Designing a minibinder against a DUF6314 family protein

Our target is a DUF6314 family protein from Labrys, or possibly one domain of it: MWLRHAMLPALDGRWSLDRSVDDIASGKPMAAMQGTATFTLGTAGEAIYAEHATLALEGGPAMPATRHYFYRQEEDGLAIFFDEACSQLFHRLILEEGESGLVGADLHLCAPDRYDSRYEFRSDGSFAVVHVVEGPRKSYVSRTSYLR

We start from this 72-residue minibinder: MKDFTIKLKQKDGKPPVSIKFTKEELEELKKKLSKEELKEFIRQAILIMENGSEELSKEFEKQMKEFDKLLK

Backbone model:
Amino acid sequence: MWLRHAMLPALDGRWSLDRSVDDIASGKPMAAMQGTATFTLGTAGEAIYAEHATLALEGGPAMPATRHYFYRQEEDGLAIFFDEACSQLFHRLILEEGESGLVGADLHLCAPDRYDSRYEFRSDGSFAVVHVVEGPRKSYVSRTSYLR
Amino acid sequence: MKDFTIKLKQKDGKPPVSIKFTKEELEELKKKLSKEELKEFIRQAILIMENGSEELSKEFEKQMKEFDKLLK
């Protein structure tokens, strides 16, 4: 069960990660990723998100890739930051009830790129994230499913 | 040829982006791709992992110059 004011305890721990990246214009696959993501709870309503996955580019090899985000619990959702000091915001999500769980969306502008994102925390205990990314050098949709 | 790691540190506390190629993977890619195709392949991998930072773009170009030396 997801509670918008207490998301981090429910996120804490290890998750199986599956991600697809597709080109927007053609709809063709660009990359796939499989691996793990972990949330490590801190002491003051924060958590460190770490992913360790194998990135397989279309037509190329698989390679290890890692990435981190820093989550903060807010009264009505989550704030997600690039840095541990939580000074560089990626997304701020207000989580609302949908048909099958909690949903939040946010637009992050990092000129010249746009990250139009949707997070769904599903009633079955899984969650998913979609990023629609557009910029001069980027034009793709990233879809990630998290299970445990 | 040795393993090659691109590690892009970002300023102001943004998390690093890291992509590693083993020796075996690099040799396999060189058989399939021209030098320019391989550089573009790596560029796409980084673009998928980064979050649109201009600092990452400058660091990327620097890392690609070092990678270009490795391809010789």
């Amino acid at each position: 069960m997801w509670l918008r004011h207490a998301m981090l305890p429910a996120l804490d721990g290890r998750w199986s990660l599956d991600r697809s990246v597709d080109d927007i214009a053609s709809g063709k696959p660009m990359a796939a990723m499989q691996g793990t993501a972990t949330f490590t709870l801190g002491t003051a309503g924060e958590a460190i998100y770490a992913e360790h996955a194998t990135l397989a580019l279309e037509g190329g090899p698989a390679m290890p890739a890692t990435r981190h985000y820093f989550y903060r619990q807010e009264e009505d959702g989550l704030a997600i930051f690039f840095d541990e000091a939580c000074s560089q915001l990626f997304h701020r999500l207000i989580l609302e009830e949908g048909e099958s769980g909690l949903v939040g969306a946010d637009l992050h502008l990092c000129a010249p790129d746009r990250y139009d994102s949707r997070y769904e925390f599903r009633s079955d205990g899984s969650f998913a994230v979609v990023h629609v990314v557009e910029g001069p050098r980027k034009s793709y949709v990233s879809r990630t499913s998290y299970l445990r | 040829m040795k393993d090659f790691t691109i590690k892009l540190k970002q300023k102001d506390g943004k998390p690093p982006v890291s992509i590693k190629f083993t020796k075996e993977e690099l040799e396999e890619l060189k058989k399939k791709l021209s030098k320019e195709e391989l550089k573009e392949f790596i560029r796409q991998a980084i673009l998928i992992m980064e979050n649109g930072s201009e600092e990452l773009s400058k660091e990327f170009e620097k890392q690609m110059k070092e990678f270009d030396k490795l391809l010789k």

The site on the target is mostly beta strand. It includes the hydrophobic residues Val21, Met30, Met33, Leu55, Leu57 and Met63, a stretch running from Pro64 to Phe70, and nearby loops carrying Pro61, Phe82, Asp83 and Glu84. Every structure and every verdict on binding here is computed, and none is measured.

The starting design has no reliably predicted position on the target, so at first we have no old contacts to compare with. Each substitution is made in the binder and judged against the best design so far.

We begin with Ser18→Thr, in the binder's second strand, and predicted affinity stays about the same. The threonine makes a backbone-to-backbone hydrogen bond with the target's Thr66, the kind that pairs neighbouring strands and needs no particular side chain. We keep the serine.

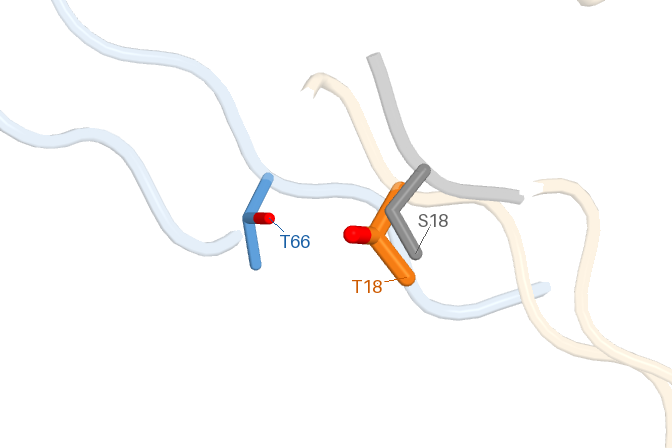
Ser18→Thr beside the target's Thr66, with the old side chain in gray, the new one in orange and target residues in blue. Each close-up shows one of several predicted models, with close polar atoms joined by dashes; only those that persist from model to model count as bonds in the text.

Phe41→Trp, in the second helix, is predicted to bind about as well as the start. The larger ring lies against the target's Leu57, Gly60 and Pro61. That is reasonable company for an aromatic group, but it brings no clear gain, and phenylalanine stays.

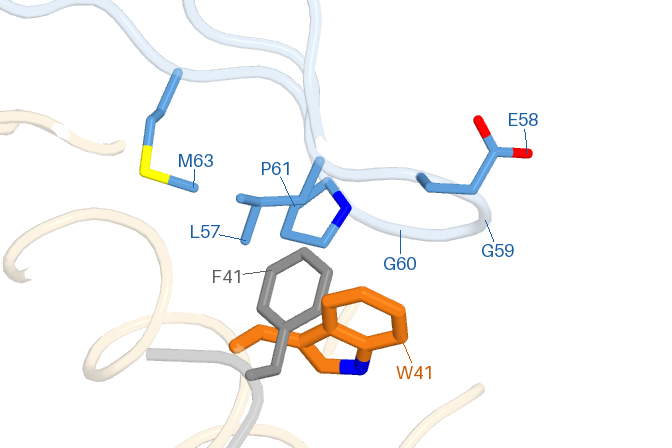
Phe41→Trp with the target's Leu57, Gly60, Pro61 and Met63.

One turn along that helix, Ala45→Leu leaves predicted affinity essentially unchanged. The leucine meets the target's Leu55 and Leu57, a sensible hydrophobic match, though not enough to displace the starting design.

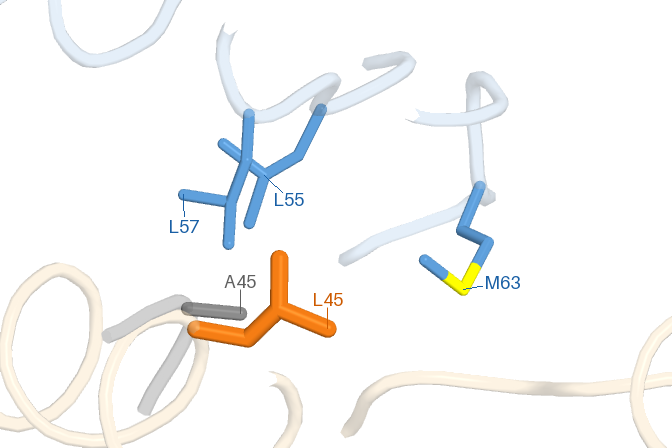
Ala45→Leu near the target's Leu55, Leu57 and Met63.

With Met49→Asp, also in the second helix, the design is predicted to bind worse. Neither version settles convincingly on the target, so contacts cannot tell us why. Trading a long, greasy side chain for a short, charged one may remove useful packing. We keep the methionine.

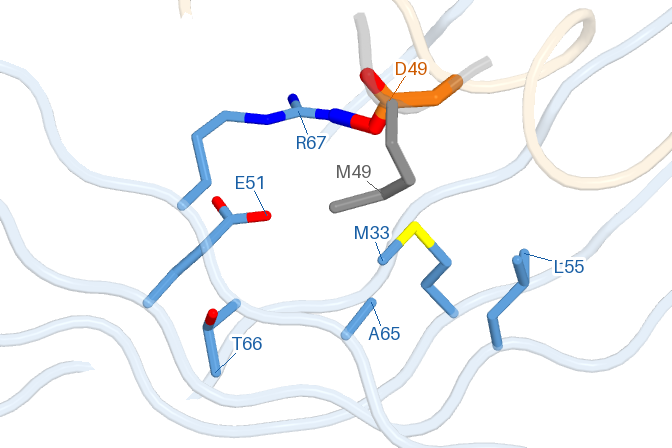
Met49→Asp with the target's Met33, Ala65, Thr66 and Arg67.

Phe41→Tyr makes no real difference to predicted binding. The ring gains a hydroxyl group, the placement remains uncertain, and we set it aside.

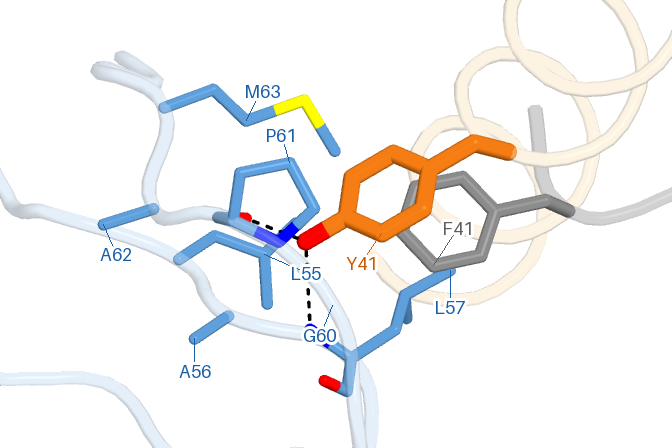
Phe41→Tyr near the target's Leu57, Pro61 and Met63.

For Asp12→Glu, in a binder loop, the prediction again holds level. The side chain lengthens while keeping its charge, and there is still no dependable complex to inspect. Aspartate stays.

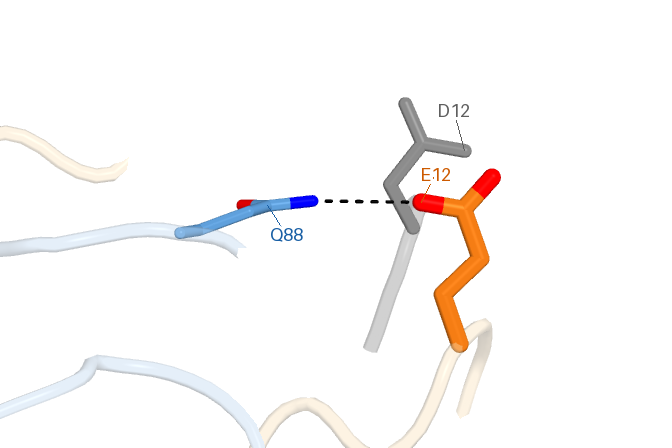
Asp12→Glu with the target's Gln88.

Glu50→Ser, in the second helix, is predicted to bind much as before. Removing this negative charge leaves the binder's position unresolved, so we continue from the start.

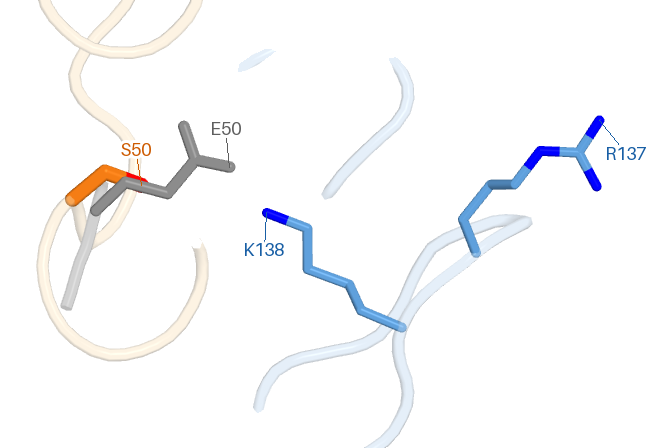
Glu50→Ser near the target's Arg137 and Lys138.

Next is Ile48→Met, in the same helix, and predicted affinity hardly moves. The methionine touches the target's Val21 and Met30, while its backbone hydrogen-bonds to Arg67. A flexible hydrophobic chain appears acceptable here, without any advantage, and we retain isoleucine.

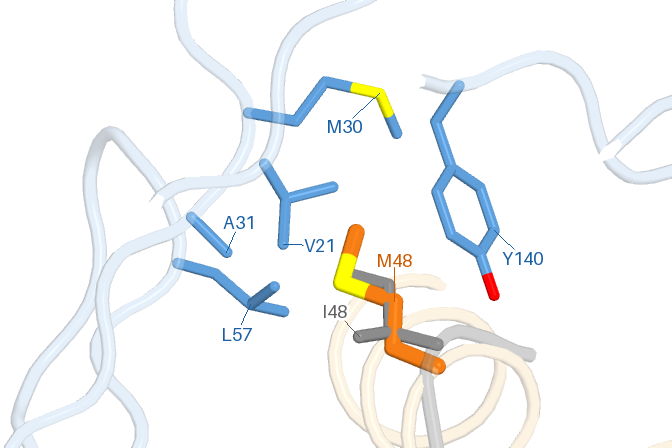
Ile48→Met among the target's Val21, Met30 and Leu57.

Ser53→Asn, in the loop after the second helix, is predicted to bind better. The binder now has a credible position on the target, with the asparagine resting against the target's Phe82. An amide offers an aromatic ring more surface than serine does, and asparagine may also favor a helpful loop shape, although both reasons are inferences. This becomes the best design so far.

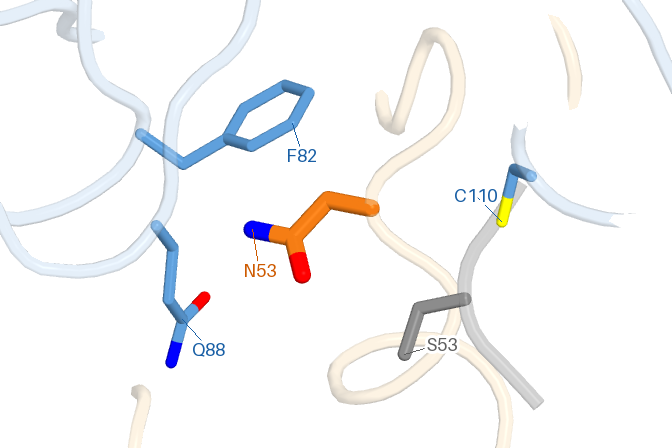
Ser53→Asn with the target's Phe82, Gln88 and Cys110.

On that background we make Glu25→Thr, in the first helix, and predicted affinity rises. Old and new side chains both lie against the target's Pro61, so the contacts alone do not explain the gain. Perhaps a compact, uncharged residue suits the nonpolar proline ring better than glutamate does. We carry Thr25 forward with Asn53.

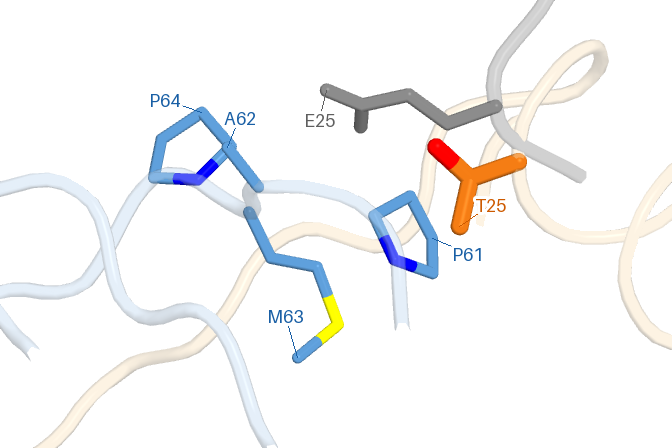
Glu25→Thr beside the target's Pro61, Ala62, Met63 and Pro64.

Leu47→Lys, in the second helix, gives about the same predicted affinity. Leucine packs against the target's Lys138, and lysine keeps that contact while adding a hydrogen bond to the backbone of Arg137. Elsewhere, the binder's Ile19 loses touch with the target's Met63. The gain and loss may cancel, and leucine stays.

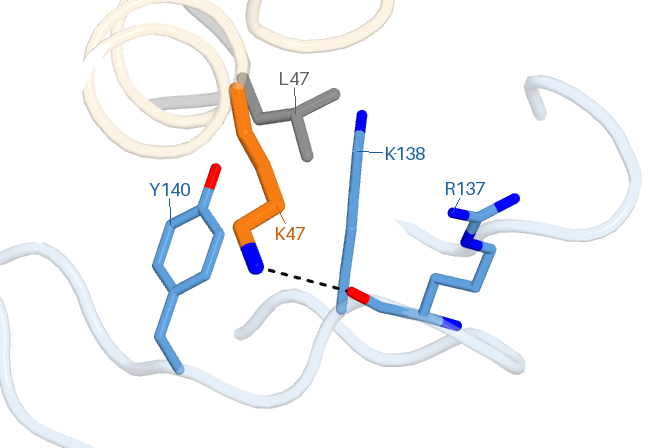
Leu47→Lys with the target's Arg137, Lys138 and Tyr140.

With Phe41→Asp, predicted affinity falls. Phenylalanine covers the target's Leu57, Gly60 and Met63, whereas aspartate reaches only Leu57. New contacts do appear, from the binder's Gln10 to the backbone of the target's Phe82, Ala45 to the target's Leu57, and Met49 to the target's Thr66, but they evidently do not compensate. Since both aromatic replacements were neutral in the starting design, the likely problem is exchanging a ring for a charge on a hydrophobic patch. We keep Phe41.

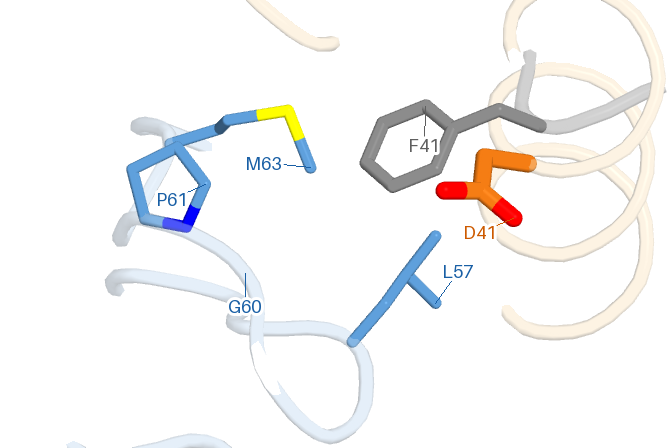
Phe41→Asp against the target's Leu57, Gly60, Pro61 and Met63.

Asn51→Gly, in the loop after the second helix, leaves predicted binding roughly where it is. Asparagine hydrogen-bonds to the target's Tyr69 and packs on Phe90, while glycine only grazes these and their neighbours. So an attractive-looking hydrogen bond can be worth little overall, perhaps because glycine's flexibility offsets its loss. The asparagine remains.

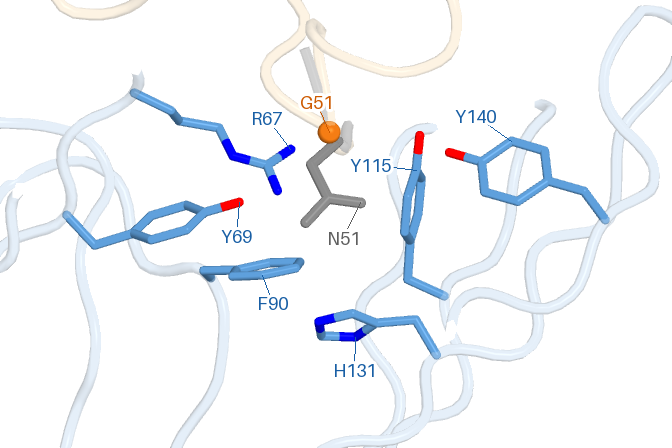
Asn51→Gly with the target's Arg67, Tyr69, Phe90 and Tyr115.

Pro16→Arg, in the second strand, is predicted to bind better. Proline already makes a backbone hydrogen bond with the target's His68. Arginine preserves it, lays its long side chain on the target's Phe70 and forms a salt bridge with Glu84. The binder's Lys14 now also pairs with that glutamate, its Gln10 meets the target's Asp83, and its Met49 meets the target's Thr66. Arginine plausibly suits this spot because it can serve both an aromatic ring and an acid. This is the new best design so far, carrying Arg16, Thr25 and Asn53.

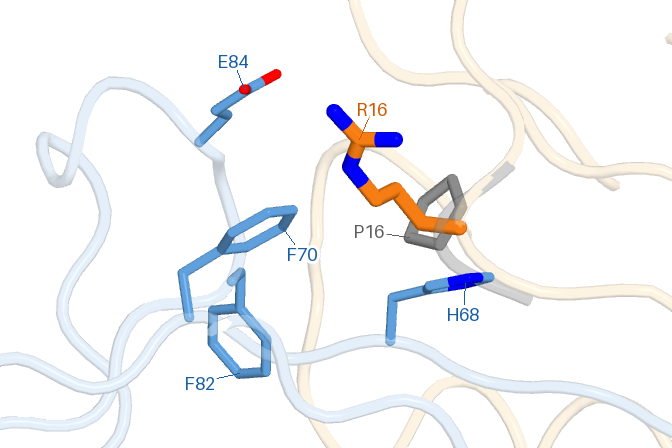
Pro16→Arg with the target's His68, Phe70, Phe82 and Glu84.

Two residues along, Ser18→Asp lowers predicted affinity. Serine bonds to the target's Thr66 through both backbone and side chain, and aspartate keeps only the backbone bond. The binder's Met49 also loses its contact with that threonine, though its Asn51 gains one with the target's Tyr115. The missing hydroxyl is a likely cause, and serine stays.

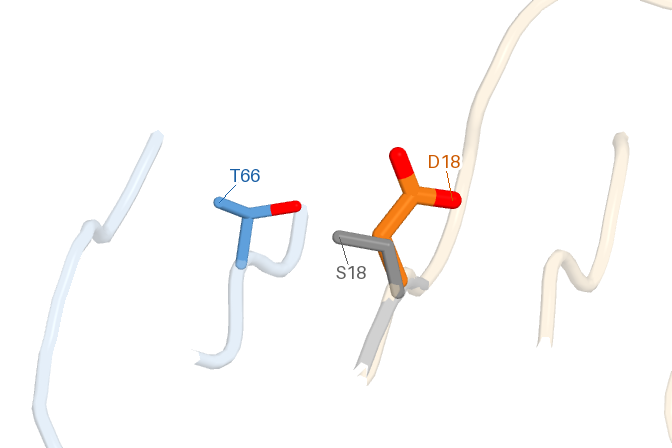
Ser18→Asp opposite the target's Thr66.

After Gln10→Arg, in a binder loop, the design is predicted to bind worse. Glutamine touches the target's Asp83, and arginine extends this to Phe82 and Gln88 without forming a salt bridge. The contacts do not account for the drop, and they remind us that touching more of the target need not help. We keep glutamine.

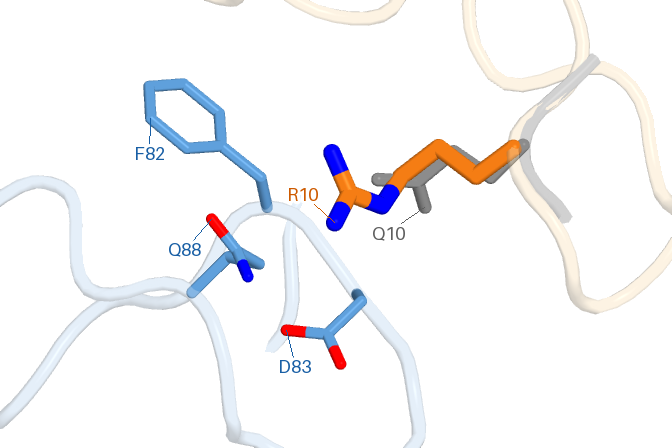
Gln10→Arg near the target's Phe82, Asp83 and Gln88.

Ala45→Trp brings predicted affinity down. Alanine just brushes the target's Leu55, Leu57 and Met63, while tryptophan presses on Leu55, Met63 and Ala65. Meanwhile the binder's Ile19, Leu47 and Met49 lose their contacts with the target's Met63, Tyr140 and Thr66, respectively. Leucine was tolerated here in the starting design, so the inference is that tryptophan is too bulky and wedges the surfaces apart. Alanine stays.

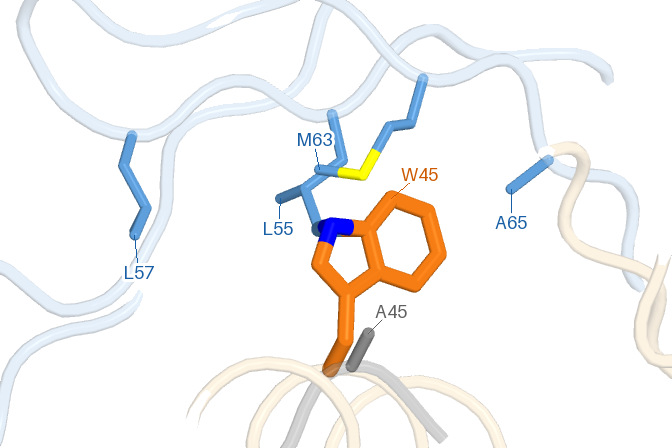
Ala45→Trp among the target's Leu55, Leu57, Met63 and Ala65.

Ser18→Leu is predicted to bind worse. The backbone bond to the target's Thr66 survives, but the side-chain bond is gone. The binder's Ile19 and Met49 lose their packing on the target's Met63 and Thr66, although its Asp12 is no longer close to the like charge of the target's Glu84. Threonine, neutral in the starting design, keeps a hydroxyl that leucine and aspartate both lack, which suggests that this group matters. We retain serine.

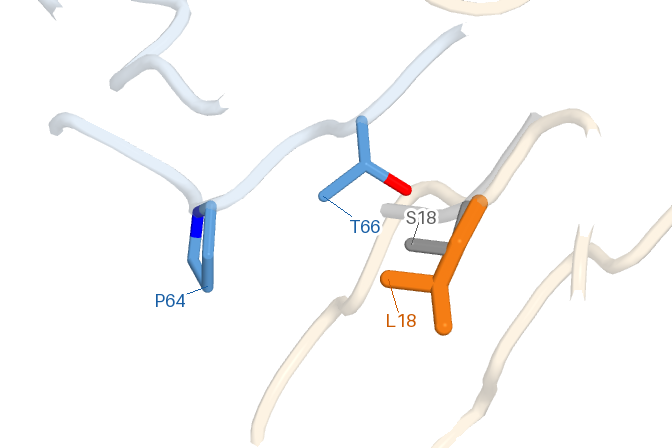
Ser18→Leu beside the target's Pro64 and Thr66.

The best design overall therefore carries Pro16→Arg + Glu25→Thr + Ser53→Asn. It is predicted to bind far better than the start, and its interface is modelled with confidence.

Here is its sequence: MKDFTIKLKQKDGKPRVSIKFTKETLEELKKKLSKEELKEFIRQAILIMENGNEELSKEFEKQMKEFDKLLK

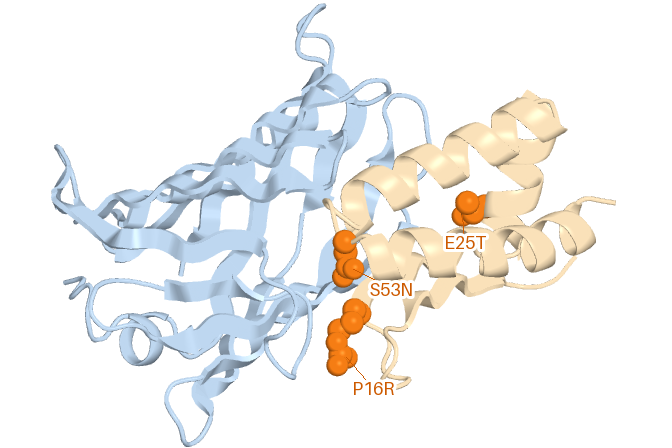
The whole final complex, with the target in pale blue, the binder in pale orange and the side chains that differ from the start as orange spheres.

So what does this target want from a binder? The predictions favor a strand laid along its own, with backbone bonds from binder positions 16, 18 and 20 to the target's His68, Thr66 and Pro64. On that strand they favor arginine at 16, reaching the target's Phe70 and Glu84, and a small hydroxyl-bearing residue at 18.

They also favor hydrophobic cover for the target's Leu57 and Met63, supplied by an aromatic residue at binder position 41, with Ile19 and Phe21 also on the methionine. Position 45 should stay modest in size. The binder's Ile48 and Met49 add hydrophobic packing, and their backbones bond to the target's Arg67. Around this core, the predictions prefer threonine at 25 against the target's Pro61 and asparagine at 53 against its Phe82, while positions 47 and 51 appear more forgiving.

What they advise against is aspartate at 18, 41 or 49, leucine at 18, tryptophan at 45 and arginine at 10. Added bulk or charge seems to pay only where the target offers both room and a matching partner.